Student: The target is a RusA family crossover junction endodeoxyribonuclease from Bacteria.
Target sequence: MLPFEFIVTGSPVSLQTNNRTLLQNWKAKVRQAALDRLPVGASPIITPVRVIIAHYYKRQPPDIDNIIKPIIDGLNLVVYADDKQVTDLIVKRRNLKSLVNVQTIPAIIAQAFANDEPFVYVKIDVASEPFEL
Starting antibody, VH then VL, each numbered sequentially from 1: VH: EVQLVESGGGLVQPGGSLRLSCAASGFDINYFIMTWVRQAPGKGLEWIGYIKIKFDRIYYASWAKSRSTISRDTSKNTVYLQMGSLRAEDMAVYYCARSAGGPLTALGAWGQGTTVTVSS VL: AIRMTQSPSSFSASTGDRVTITCQASESVSSLLSWYQQKPGKAPKLLIYYAKRLQSGVPSRFSGSGSGTDFTLTISSLQPEDFATYYCAQADPDDENQQVFGGGTKVEIK

Backbone model:
């Protein structure tokens, strides 16, 4: 079932927040967005994976390294069996204001982009070949 | 043809211990989460813990942590539960269950259970 | 730890009735909730997973709904083989991967 892709609307919550409820609600939102896209009868992934996270923001995004773990944890036992499977991680941050005149938009992003509100794109794919840098 | 067969139940004394086996057939336990659940007479289901076999990660209910050990022997396709310091409230049918083929958090296959009786 | 409160604990019903059983979590939880059916002397059987998804081989008269703290199992038209005890179970991978069962709901023939 790889690659597996989904969108989470809203702004990601930083791992460093003091608000445990806000963090847990964000993790639950990530998990629900994945569940809504998961094919009926899909087998969980038990092999190494590459995770791509792209935060499309309007202003004042969290530090890029602080949005990783809540998203990875939200997918545990849903998309993959264990977070030890995440061997490759690519994290991107994109300012929505700087995305003018874009003619080709991936279909999965197009609807979220048209709403002009922050969102997170997530992709889980097979891990890279051992020597691919 | 998926089967889980629990064994090792019987009569034990208070303060004693149990060692239960769950022999699996029709699937490789390495690809699933294997779970222990118990049910006291006339009572509901109570989760004990589980093991992610491929990742060697084991999780226990808070009440079970201090006196329980879940383990496996992949060459025999078998998981085990050891529990010490047994009390009357540990009298139950003990079930082994496997995660469902899709959802890891659901228990899709169950054994028929093995009964542990704790003497008074 | 999360507690699951299941209601009612028991009730009587007739064949053909629409039956609703609820589970309430002590804190907001994800949709990692399952429903099980257990007949006397038998092991439980999975009915519903991810709150709303029907397990393969389970009749379509069973359905699940809810999110957050409140979850519901519905049997649209009760059949003779549906008289059993029903359990919900919540898994939370963010709370040491705890799994917690509800106390059960016994559906008896009227």
């Amino acid at each position: 079932m790889l690659p597996f892709e989904f969108i989470v609307t809203g702004s990601p919550v930083s791992l460093q927040t003091n608000n445990r409820t806000l963090l847990q609600n964000w993790k639950a939102k990530v998990r629900q967005a994945a569940l809504d896209r998961l094919p009926v009868g899909a087998s969980p992934i038990i092999t190494p994976v590459r995770v791509i996270i792209a935060h499309y923001y309007k202003r004042q995004p969290p530090d890029i390294d602080n949005i990783i773990k809540p998203i990875i944890d939200g997918l545990n036992l849903v998309v993959y069996a264990d977070d030890k499977q995440v061997t490759d991680l690519i994290v991107k941050r994109r300012n929505l204001k700087s995305l003018v005149n874009v003619q080709t938009i991936p279909a999965i992003i197009a609807q979220a982009f048209a709403n002009d509100e922050p969102f997170v794109y997530v992709k889980i794919d097979v891990a890279s070949e051992p020597f691919e840098l | 043809e998926v089967q889980l067969v629990e064994s090792g139940g019987g009569l034990v004394q208070p303060g004693g211990s149990l060692r239960l086996s769950c022999a699996a057939s029709g699937f490789d336990i390495n690809y699933f989460i294997m779970t222990w659940v118990r049910q006291a007479p006339g009572k509901g289901l109570e989760w004990i813990g589980y093991i992610k076999i491929k990742f060697d990660r084991i999780y226990y209910a808070s009440w079970a942590k201090s006196r329980s050990t879940i383990s496996r022997d992949t060459s025999k396709n078998t998981v085990y539960l050891q529990m010490g310091s047994l009390r009357a409230e540990d009298m139950a049918v003990y079930y082994c269950a496997r995660s469902a083929g899709g959802p890891l958090t659901a228990l899709g296959a169950w054994g028929q259970g093995t009964t542990v009786t704790v003497s008074s | 730890a999360i507690r699951m409160t299941q209601s009612p604990s028991s009730f009587s019903a007739s064949t053909g009735d629409r039956v609703t059983i609820t589970c309430q979590a002590s804190e907001s939880v994800s949709s990692l909730l399952s429903w099980y059916q257990q007949k006397p002397g038998k092991a439980p059987k999975l009915l519903i997973y991810y709150a709303k998804r029907l397990q393969s081989g389970v009749p379509s008269r069973f359905s699940g709904s809810g999110s957050g703290t409140d979850f519901t199992l519905t049997i649209s038209s009760l059949q003779p083989e549906d008289f059993a005890t029903y359990y919900c179970a919540q898994a939370d991978p963010d709370d040491e991967n705890q799994q917690v069962f509800g106390g059960g709901t016994k559906v008896e023939i009227k």
All structures and effects discussed here are computed from models of the interface; none has been measured by experiment.

Student: Assume VH R57Y were introduced. Is binding to the target predicted to drop?

Tutor: Yes, predicted to drop sharply. R57 sits in CDR-H2, where it forms salt bridges with the target's D82 and D83 and packs against D82 and K84, despite sharing a positive charge with K84. With Y57, the model can no longer settle on how the side chain meets the target. The likely reason is charge: tyrosine has none to offer the two aspartates. The starting design remains the incumbent.

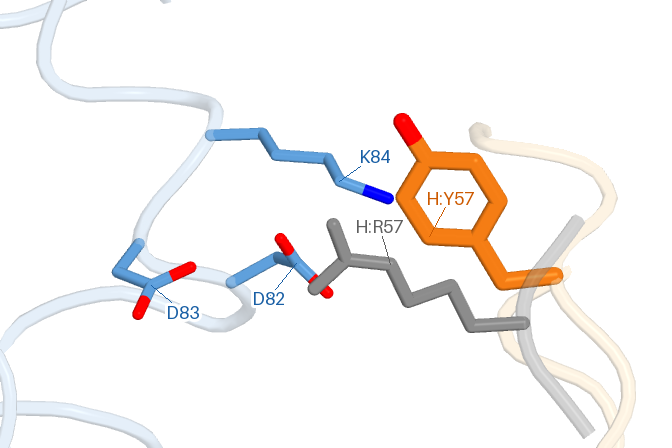
VH R57Y near the target's D82, D83 and K84, with the old side chain in gray, the new one in orange and target residues in blue. The close-ups each come from a single predicted structure, whose polar contacts are dashed; a bond that most other predictions lack is treated as absent in the text.

Student: Is the variant combining VH L104V with VL S30L and S31T harmful or helpful?

Tutor: Harmful, apparently, and the predicted loss is large. In CDR-H3, L104 packs on the target's P44, L77 and A81. In CDR-L1, S30 hydrogen-bonds to R31 and packs on it, while S31 hydrogen-bonds to Q32. None of the three replacements gets a reliable placement. Valine is smaller than leucine, so it may fill the space around L77 less well, but the mutations came together and the blame can't be divided. The incumbent is unchanged.

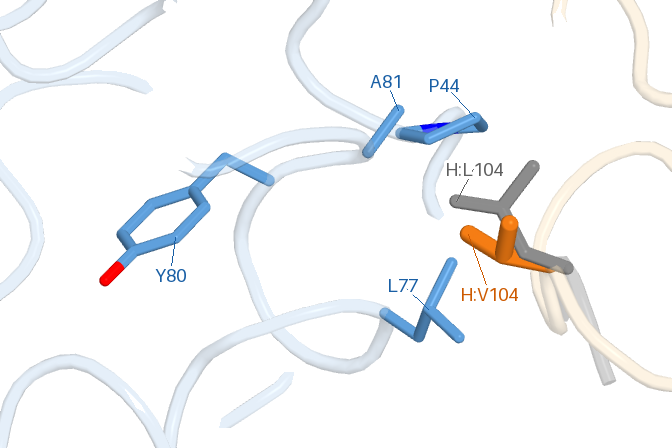
VH L104V near the target's P44, L77, Y80 and A81.

Student: Is binding impaired by VH P103A?

Tutor: Not at all; it's predicted to be enhanced. P103 is in CDR-H3, next to L104, and has no lasting contact with the target. A103 comes only marginally close to the target's P44. That is too little to explain the gain. One possibility is that losing proline's rigid ring lets the loop settle better, but the contacts don't show it. P103A is carried forward in the new incumbent.

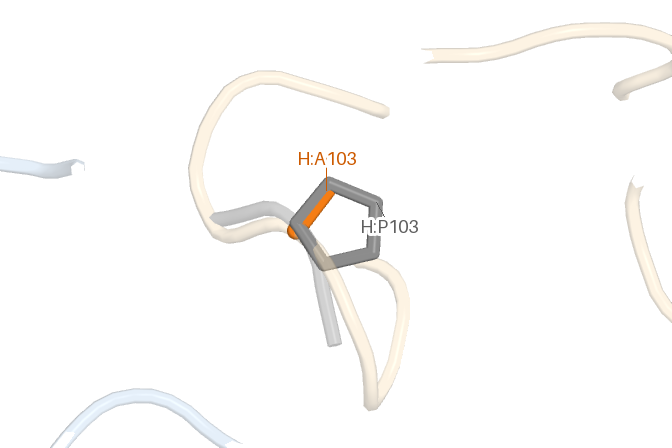
VH P103A, with no target residue close enough to be drawn.

Student: Should I expect VH K52Q, F55Y and G101E together to leave binding to the target intact, or change it?

Tutor: Change it, for the better, according to the prediction. In CDR-H2, K52 bonds through its side chain to the backbone of the target's A81, and also packs on D82 and forms a salt bridge with it. Q52 keeps only the bond to A81's backbone. F55 packs on A81, D82 and Q85; Y55 trades A81 for K84 and adds a hydrogen bond to Q85, probably thanks to its hydroxyl. In CDR-H3, G101 merely skirts A42, S43 and P44, whereas E101 makes a hydrogen bond to S43 through its own backbone.

Student: So is anything given up besides the K52 salt bridge?

Tutor: Yes. VH R57 no longer packs on D82 and K84, and VL R53 no longer packs on V40. The set is still predicted to come out ahead, though no single mutation can claim the credit. All three join P103A in the incumbent.

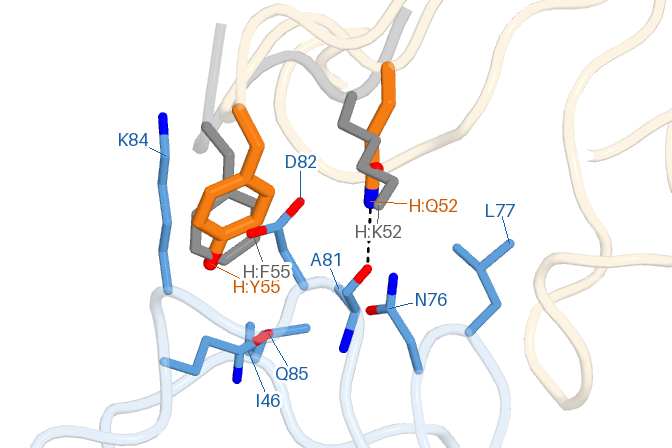
VH K52Q and F55Y near target residues including A81, D82, K84 and Q85.

Student: Would you expect VL L32G to destabilise the binder–target complex?

Tutor: Yes, the complex is likely destabilised, and by a wide margin. L32, in CDR-L1, packs on the target's R31 and L35. Glycine has no side chain to replace that greasy contact, which probably accounts for much of the loss, and the model finds no dependable arrangement for it. The incumbent keeps L32.

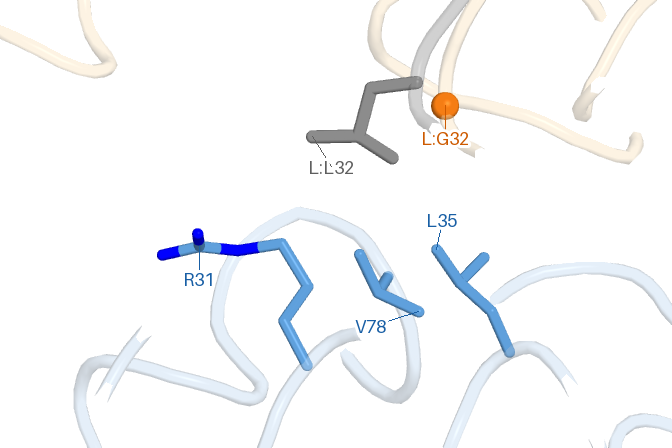
VL L32G laid onto the earlier design's pose, near the target's R31, L35 and V78.

Student: Does VH T105I reduce binding to the target?

Tutor: Yes, it is predicted to reduce it greatly. Yet T105, in CDR-H3, packs on the target's L77, and I105 does the same, so the local contact doesn't explain the result. The changes lie elsewhere on VH: Q52 loses its bond to A81's backbone, Y55 stops packing on D82, and E101 loses its bond to S43. New contacts from R57 and Y59 to D82, and from L104 to Y80, don't make up for this in the prediction. T105 stays in the incumbent.

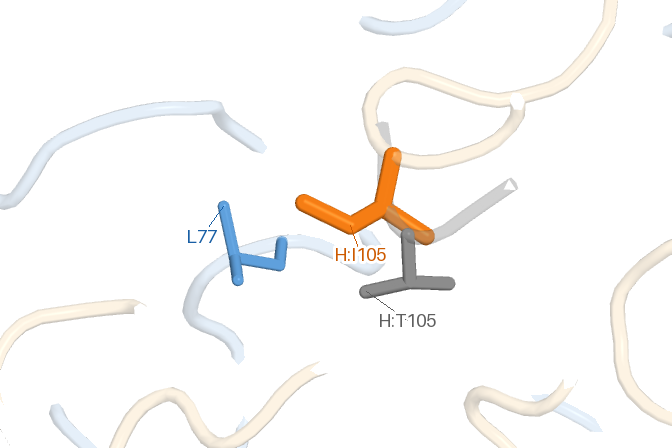
VH T105I near the target's L77.

Student: Assume VL R53A were introduced. Is binding to the target predicted to drop?

Tutor: Yes, predicted to drop, plainly though not drastically. From CDR-L2, the R53 side chain hydrogen-bonds to the backbone of the target's L38 and P39 and packs on L38. A53 makes no lasting contact, presumably because alanine is too short and has no polar group to offer. VL L32 gains packing on V78 and VL D94 on K27, but the variant still falls behind, so the incumbent holds.

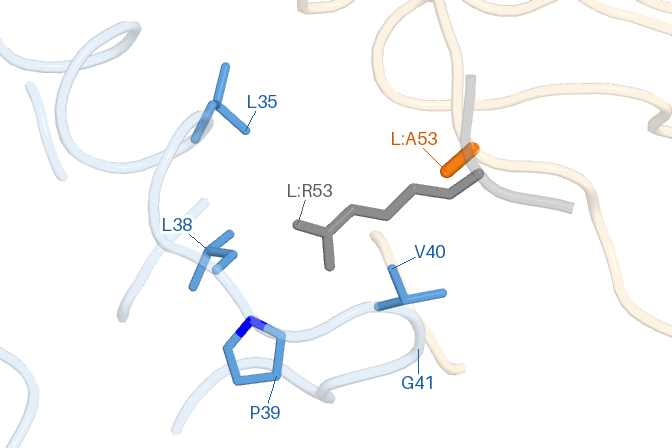
VL R53A near target residues including L38, P39 and V40.

Student: Is VL P93L harmful or helpful?

Tutor: Helpful, apparently; binding is predicted to improve. P93, in CDR-L3, packs on the target's R31. L93 keeps that contact and adds packing on L77. A larger, flexible, greasy side chain plausibly suits this spot better than proline's compact ring. P93L joins the incumbent, alongside VH K52Q, F55Y, G101E and P103A.

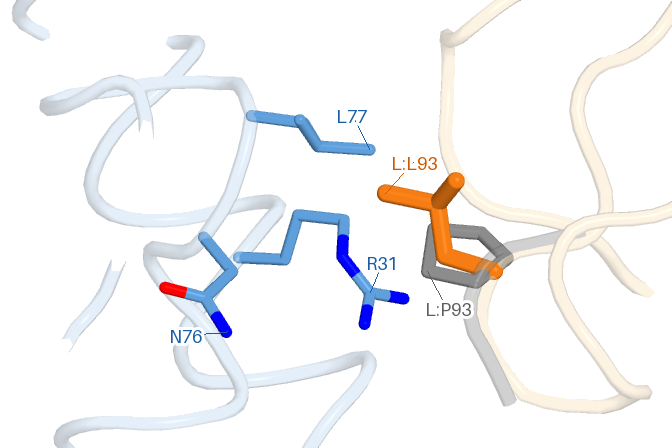
VL P93L near the target's R31, N76 and L77.

Student: Is binding impaired by VH G102K and A103S plus VL S31G?

Tutor: No, it's predicted to be preserved. In CDR-H3, G102 lies loosely against the target's A42, S43 and P44, while K102 packs on G41 and hydrogen-bonds to its backbone. S103 loses A103's faint contact with P44. In CDR-L1, G31 gives up the side-chain bond to Q32 but keeps the one made by its backbone. VH T105 also gains packing on L77, and VL L32 on V78. Perhaps these gains and losses cancel. With no clear advantage, the variant isn't adopted.

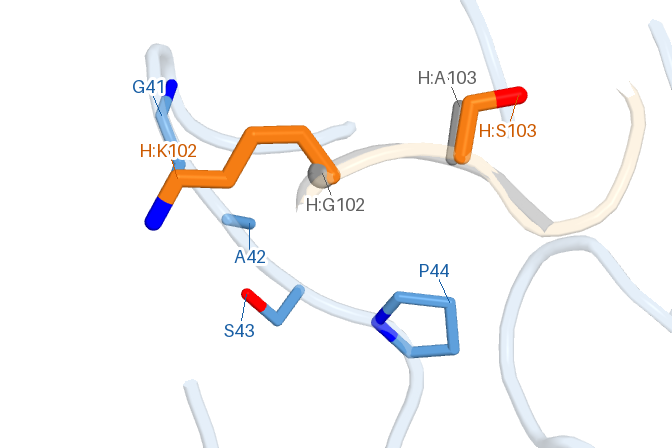
VH G102K and A103S near the target's G41, A42, S43 and P44.

Student: Should I expect VH L104G with VL L32F and D94S to leave binding to the target intact, or change it?

Tutor: Change it, for the worse, and the predicted fall is large. L104 packs on the target's P44, L77 and A81, and L32 on R31 and L35. D94, in CDR-L3, packs on Q24 and forms salt bridges with K27 and R31. None of the new residues can be positioned with confidence. Serine has no charge with which to hold K27 and R31, which may be part of the problem, but this variant can't separate the three effects. The incumbent stands.

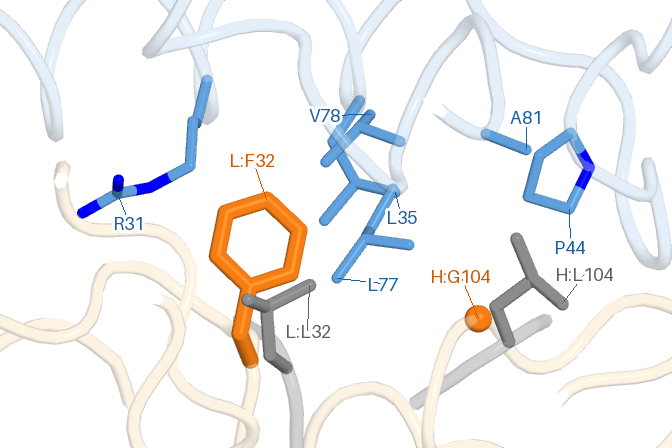
VL L32F and VH L104G near target residues including R31, L35, L77 and A81.

Student: Would you expect VH Y50F and Y55F with VL L32P to destabilise the binder–target complex?

Tutor: Yes, the complex is likely destabilised, severely. In CDR-H2, VH Y50 only grazes the target's L77, while Y55 packs on D82 and K84. VL L32 contributes its packing on R31 and L35. The model gives no trustworthy position for any of the replacements. Since L32G alone was predicted to be very costly, L32P is a reasonable suspect, but it isn't isolated here. All three original residues remain in the incumbent.

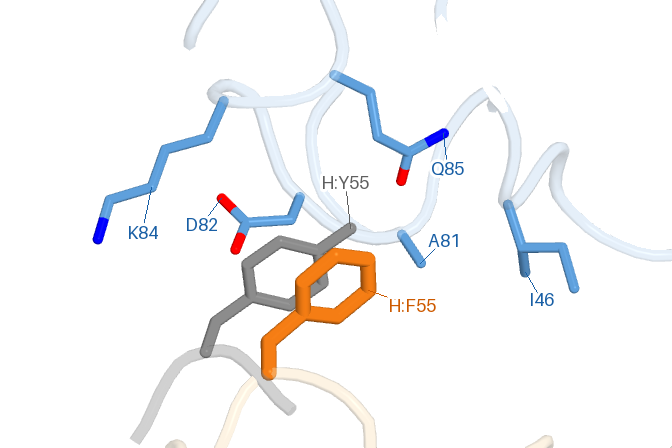
VH Y55F near target residues including D82, K84 and Q85.

Student: Does VL Y50P reduce binding to the target?

Tutor: Yes, it is predicted to reduce it heavily. This Y50 belongs to CDR-L2 and packs on the target's L35 and L38. Proline lacks the broad aromatic ring that covers those leucines, a likely reason for the loss, and P50 gets no credible placement. The incumbent retains Y50.

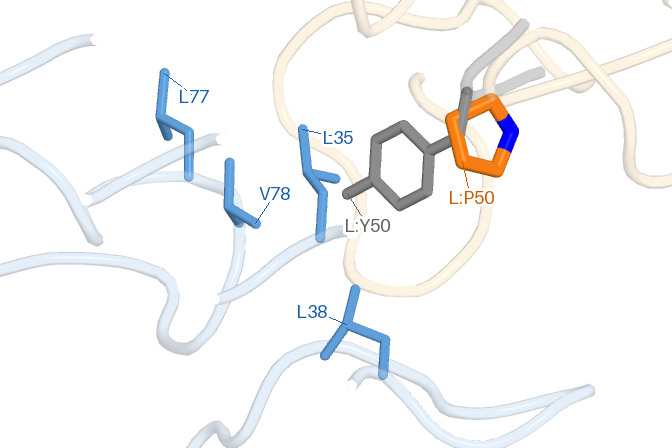
VL Y50P laid onto the earlier design's pose, near target residues including L35 and L38.

Student: Assume VL L32E, Y50S and L93F were introduced together. Is binding to the target predicted to drop?

Tutor: Yes, predicted to drop steeply. The incumbent has L32 on the target's R31 and L35, Y50 on L35 and L38, and L93 on R31 and L77. All three replacements are left without a clear position. Small, polar serine is probably a poor substitute for an aromatic ring against leucines, but the individual contributions are unknown, including whether L93F would be tolerated alone. The incumbent is kept.

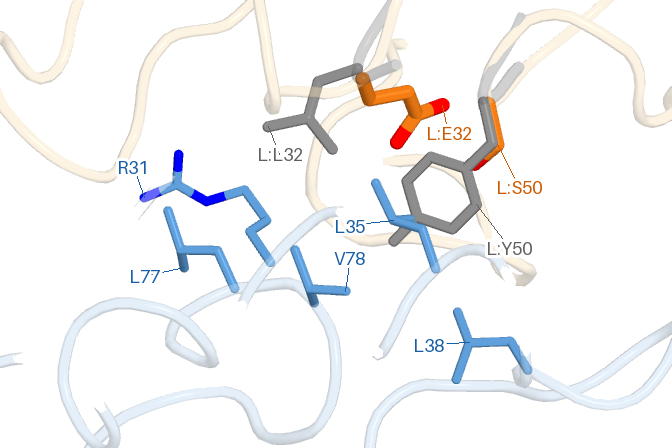
VL L32E and Y50S laid onto the earlier design's pose, near target residues including R31, L35 and L38.

Student: Is VH R57K harmful or helpful?

Tutor: Neither, apparently; predicted binding stays about level. R57 has salt bridges with the target's D82 and D83, and K57 keeps the one with D82. VL D94 also loses its salt bridge with K27. Retaining a positive charge beside D82 probably explains why lysine is tolerated where tyrosine was not. As it offers no clear gain, the incumbent keeps R57.

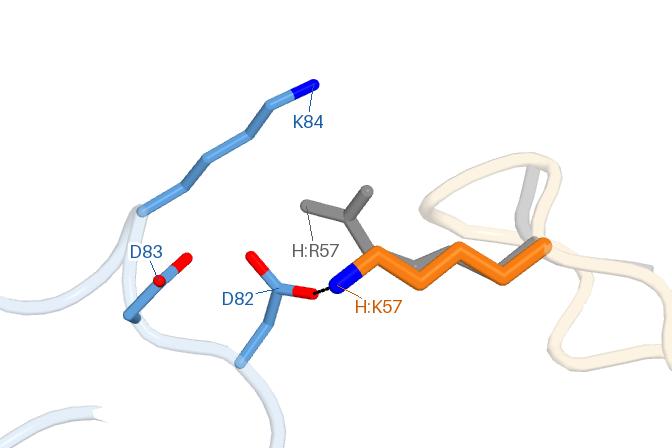
VH R57K near the target's D82, D83 and K84.

Student: Is binding impaired by VH R57K and L104I with VL Y50F?

Tutor: Yes, impaired, and strongly, by prediction. The contacts barely show why. K57 holds its salt bridge with the target's D82, I104 still packs on P44, L77 and A81, and F50 still packs on L35 and L38. VL L32 even gains packing on V78. Because R57K alone was level, suspicion shifts to L104I, Y50F or some combination, but nothing here decides between them. The incumbent survives.

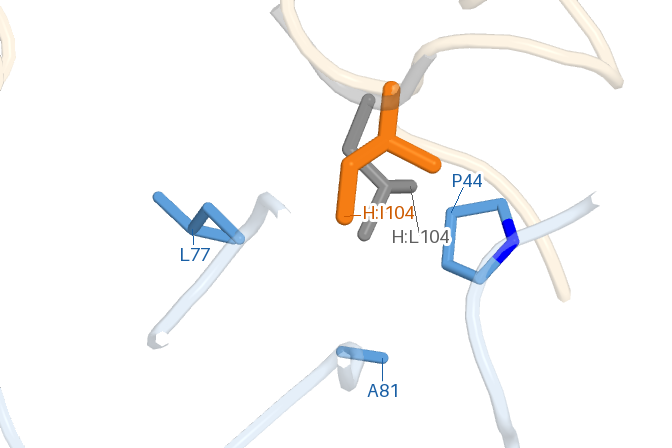
VH L104I near the target's P44, L77 and A81.

Student: Should I expect VL N97H to leave binding to the target intact, or change it?

Tutor: Leave it intact, by prediction. N97, in CDR-L3, has only a glancing contact with the target's L77, and H97 has the same. With so little resting on this side chain, a neutral result is plausible. The incumbent keeps N97.

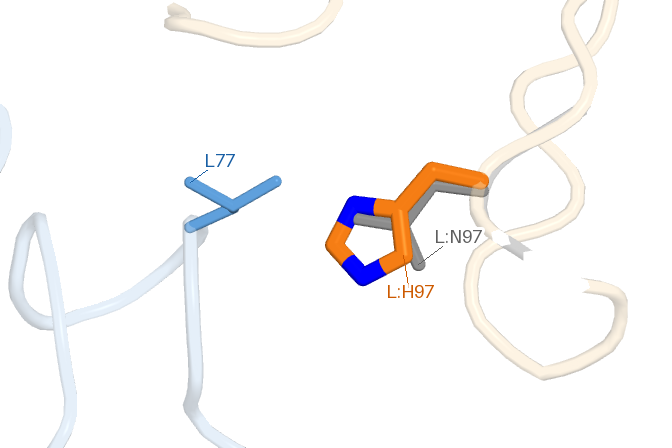
VL N97H near the target's L77.

Student: Which design finishes best overall?

Tutor: The incumbent carrying VH K52Q, F55Y, G101E and P103A with VL P93L. It is predicted to bind far better than the starting antibody.
Final VH and VL: VH: EVQLVESGGGLVQPGGSLRLSCAASGFDINYFIMTWVRQAPGKGLEWIGYIQIKYDRIYYASWAKSRSTISRDTSKNTVYLQMGSLRAEDMAVYYCARSAEGALTALGAWGQGTTVTVSS VL: AIRMTQSPSSFSASTGDRVTITCQASESVSSLLSWYQQKPGKAPKLLIYYAKRLQSGVPSRFSGSGSGTDFTLTISSLQPEDFATYYCAQADLDDENQQVFGGGTKVEIK

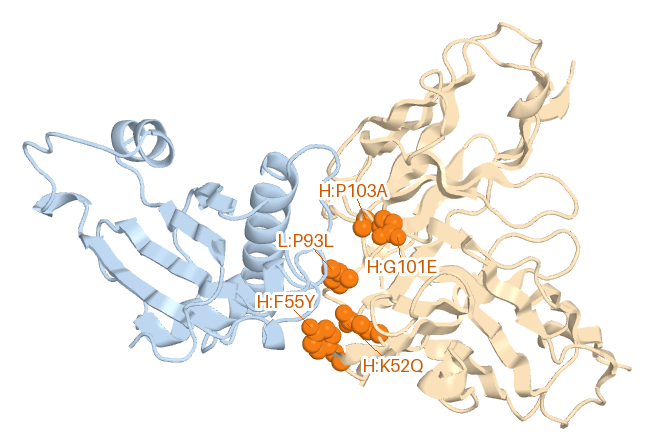
The whole final complex, with the target in pale blue, the binder in pale orange and the side chains that differ from the start as orange spheres.

Student: What does this target want from a binder?

Tutor: The predictions favor greasy side chains over its leucines and matched charges around them. VL L32 should stay leucine: glycine alone was very costly, and phenylalanine, proline and glutamate appeared only in losing combinations. VL Y50 covers L35 and L38, so avoid proline; serine and phenylalanine also look risky, though neither was tested alone. At VL 93, leucine beats proline by reaching L77. VH L104 is best left alone, since valine, glycine and isoleucine all sat in poor variants, never singly.

For charge, VH 57 needs a positive side chain facing D82, so arginine or lysine, not tyrosine. VL D94 suits K27 and R31, though its loss was seen only in combination. VL R53 earns its place by bonding to the backbone of L38 and P39, and alanine can't do that.

VH T105 should stay, even though its contact doesn't explain why. VH Q52, Y55 and E101 are favored as a set, and alanine is favored over proline at VH 103. VL 97 appears more forgiving, at least towards histidine.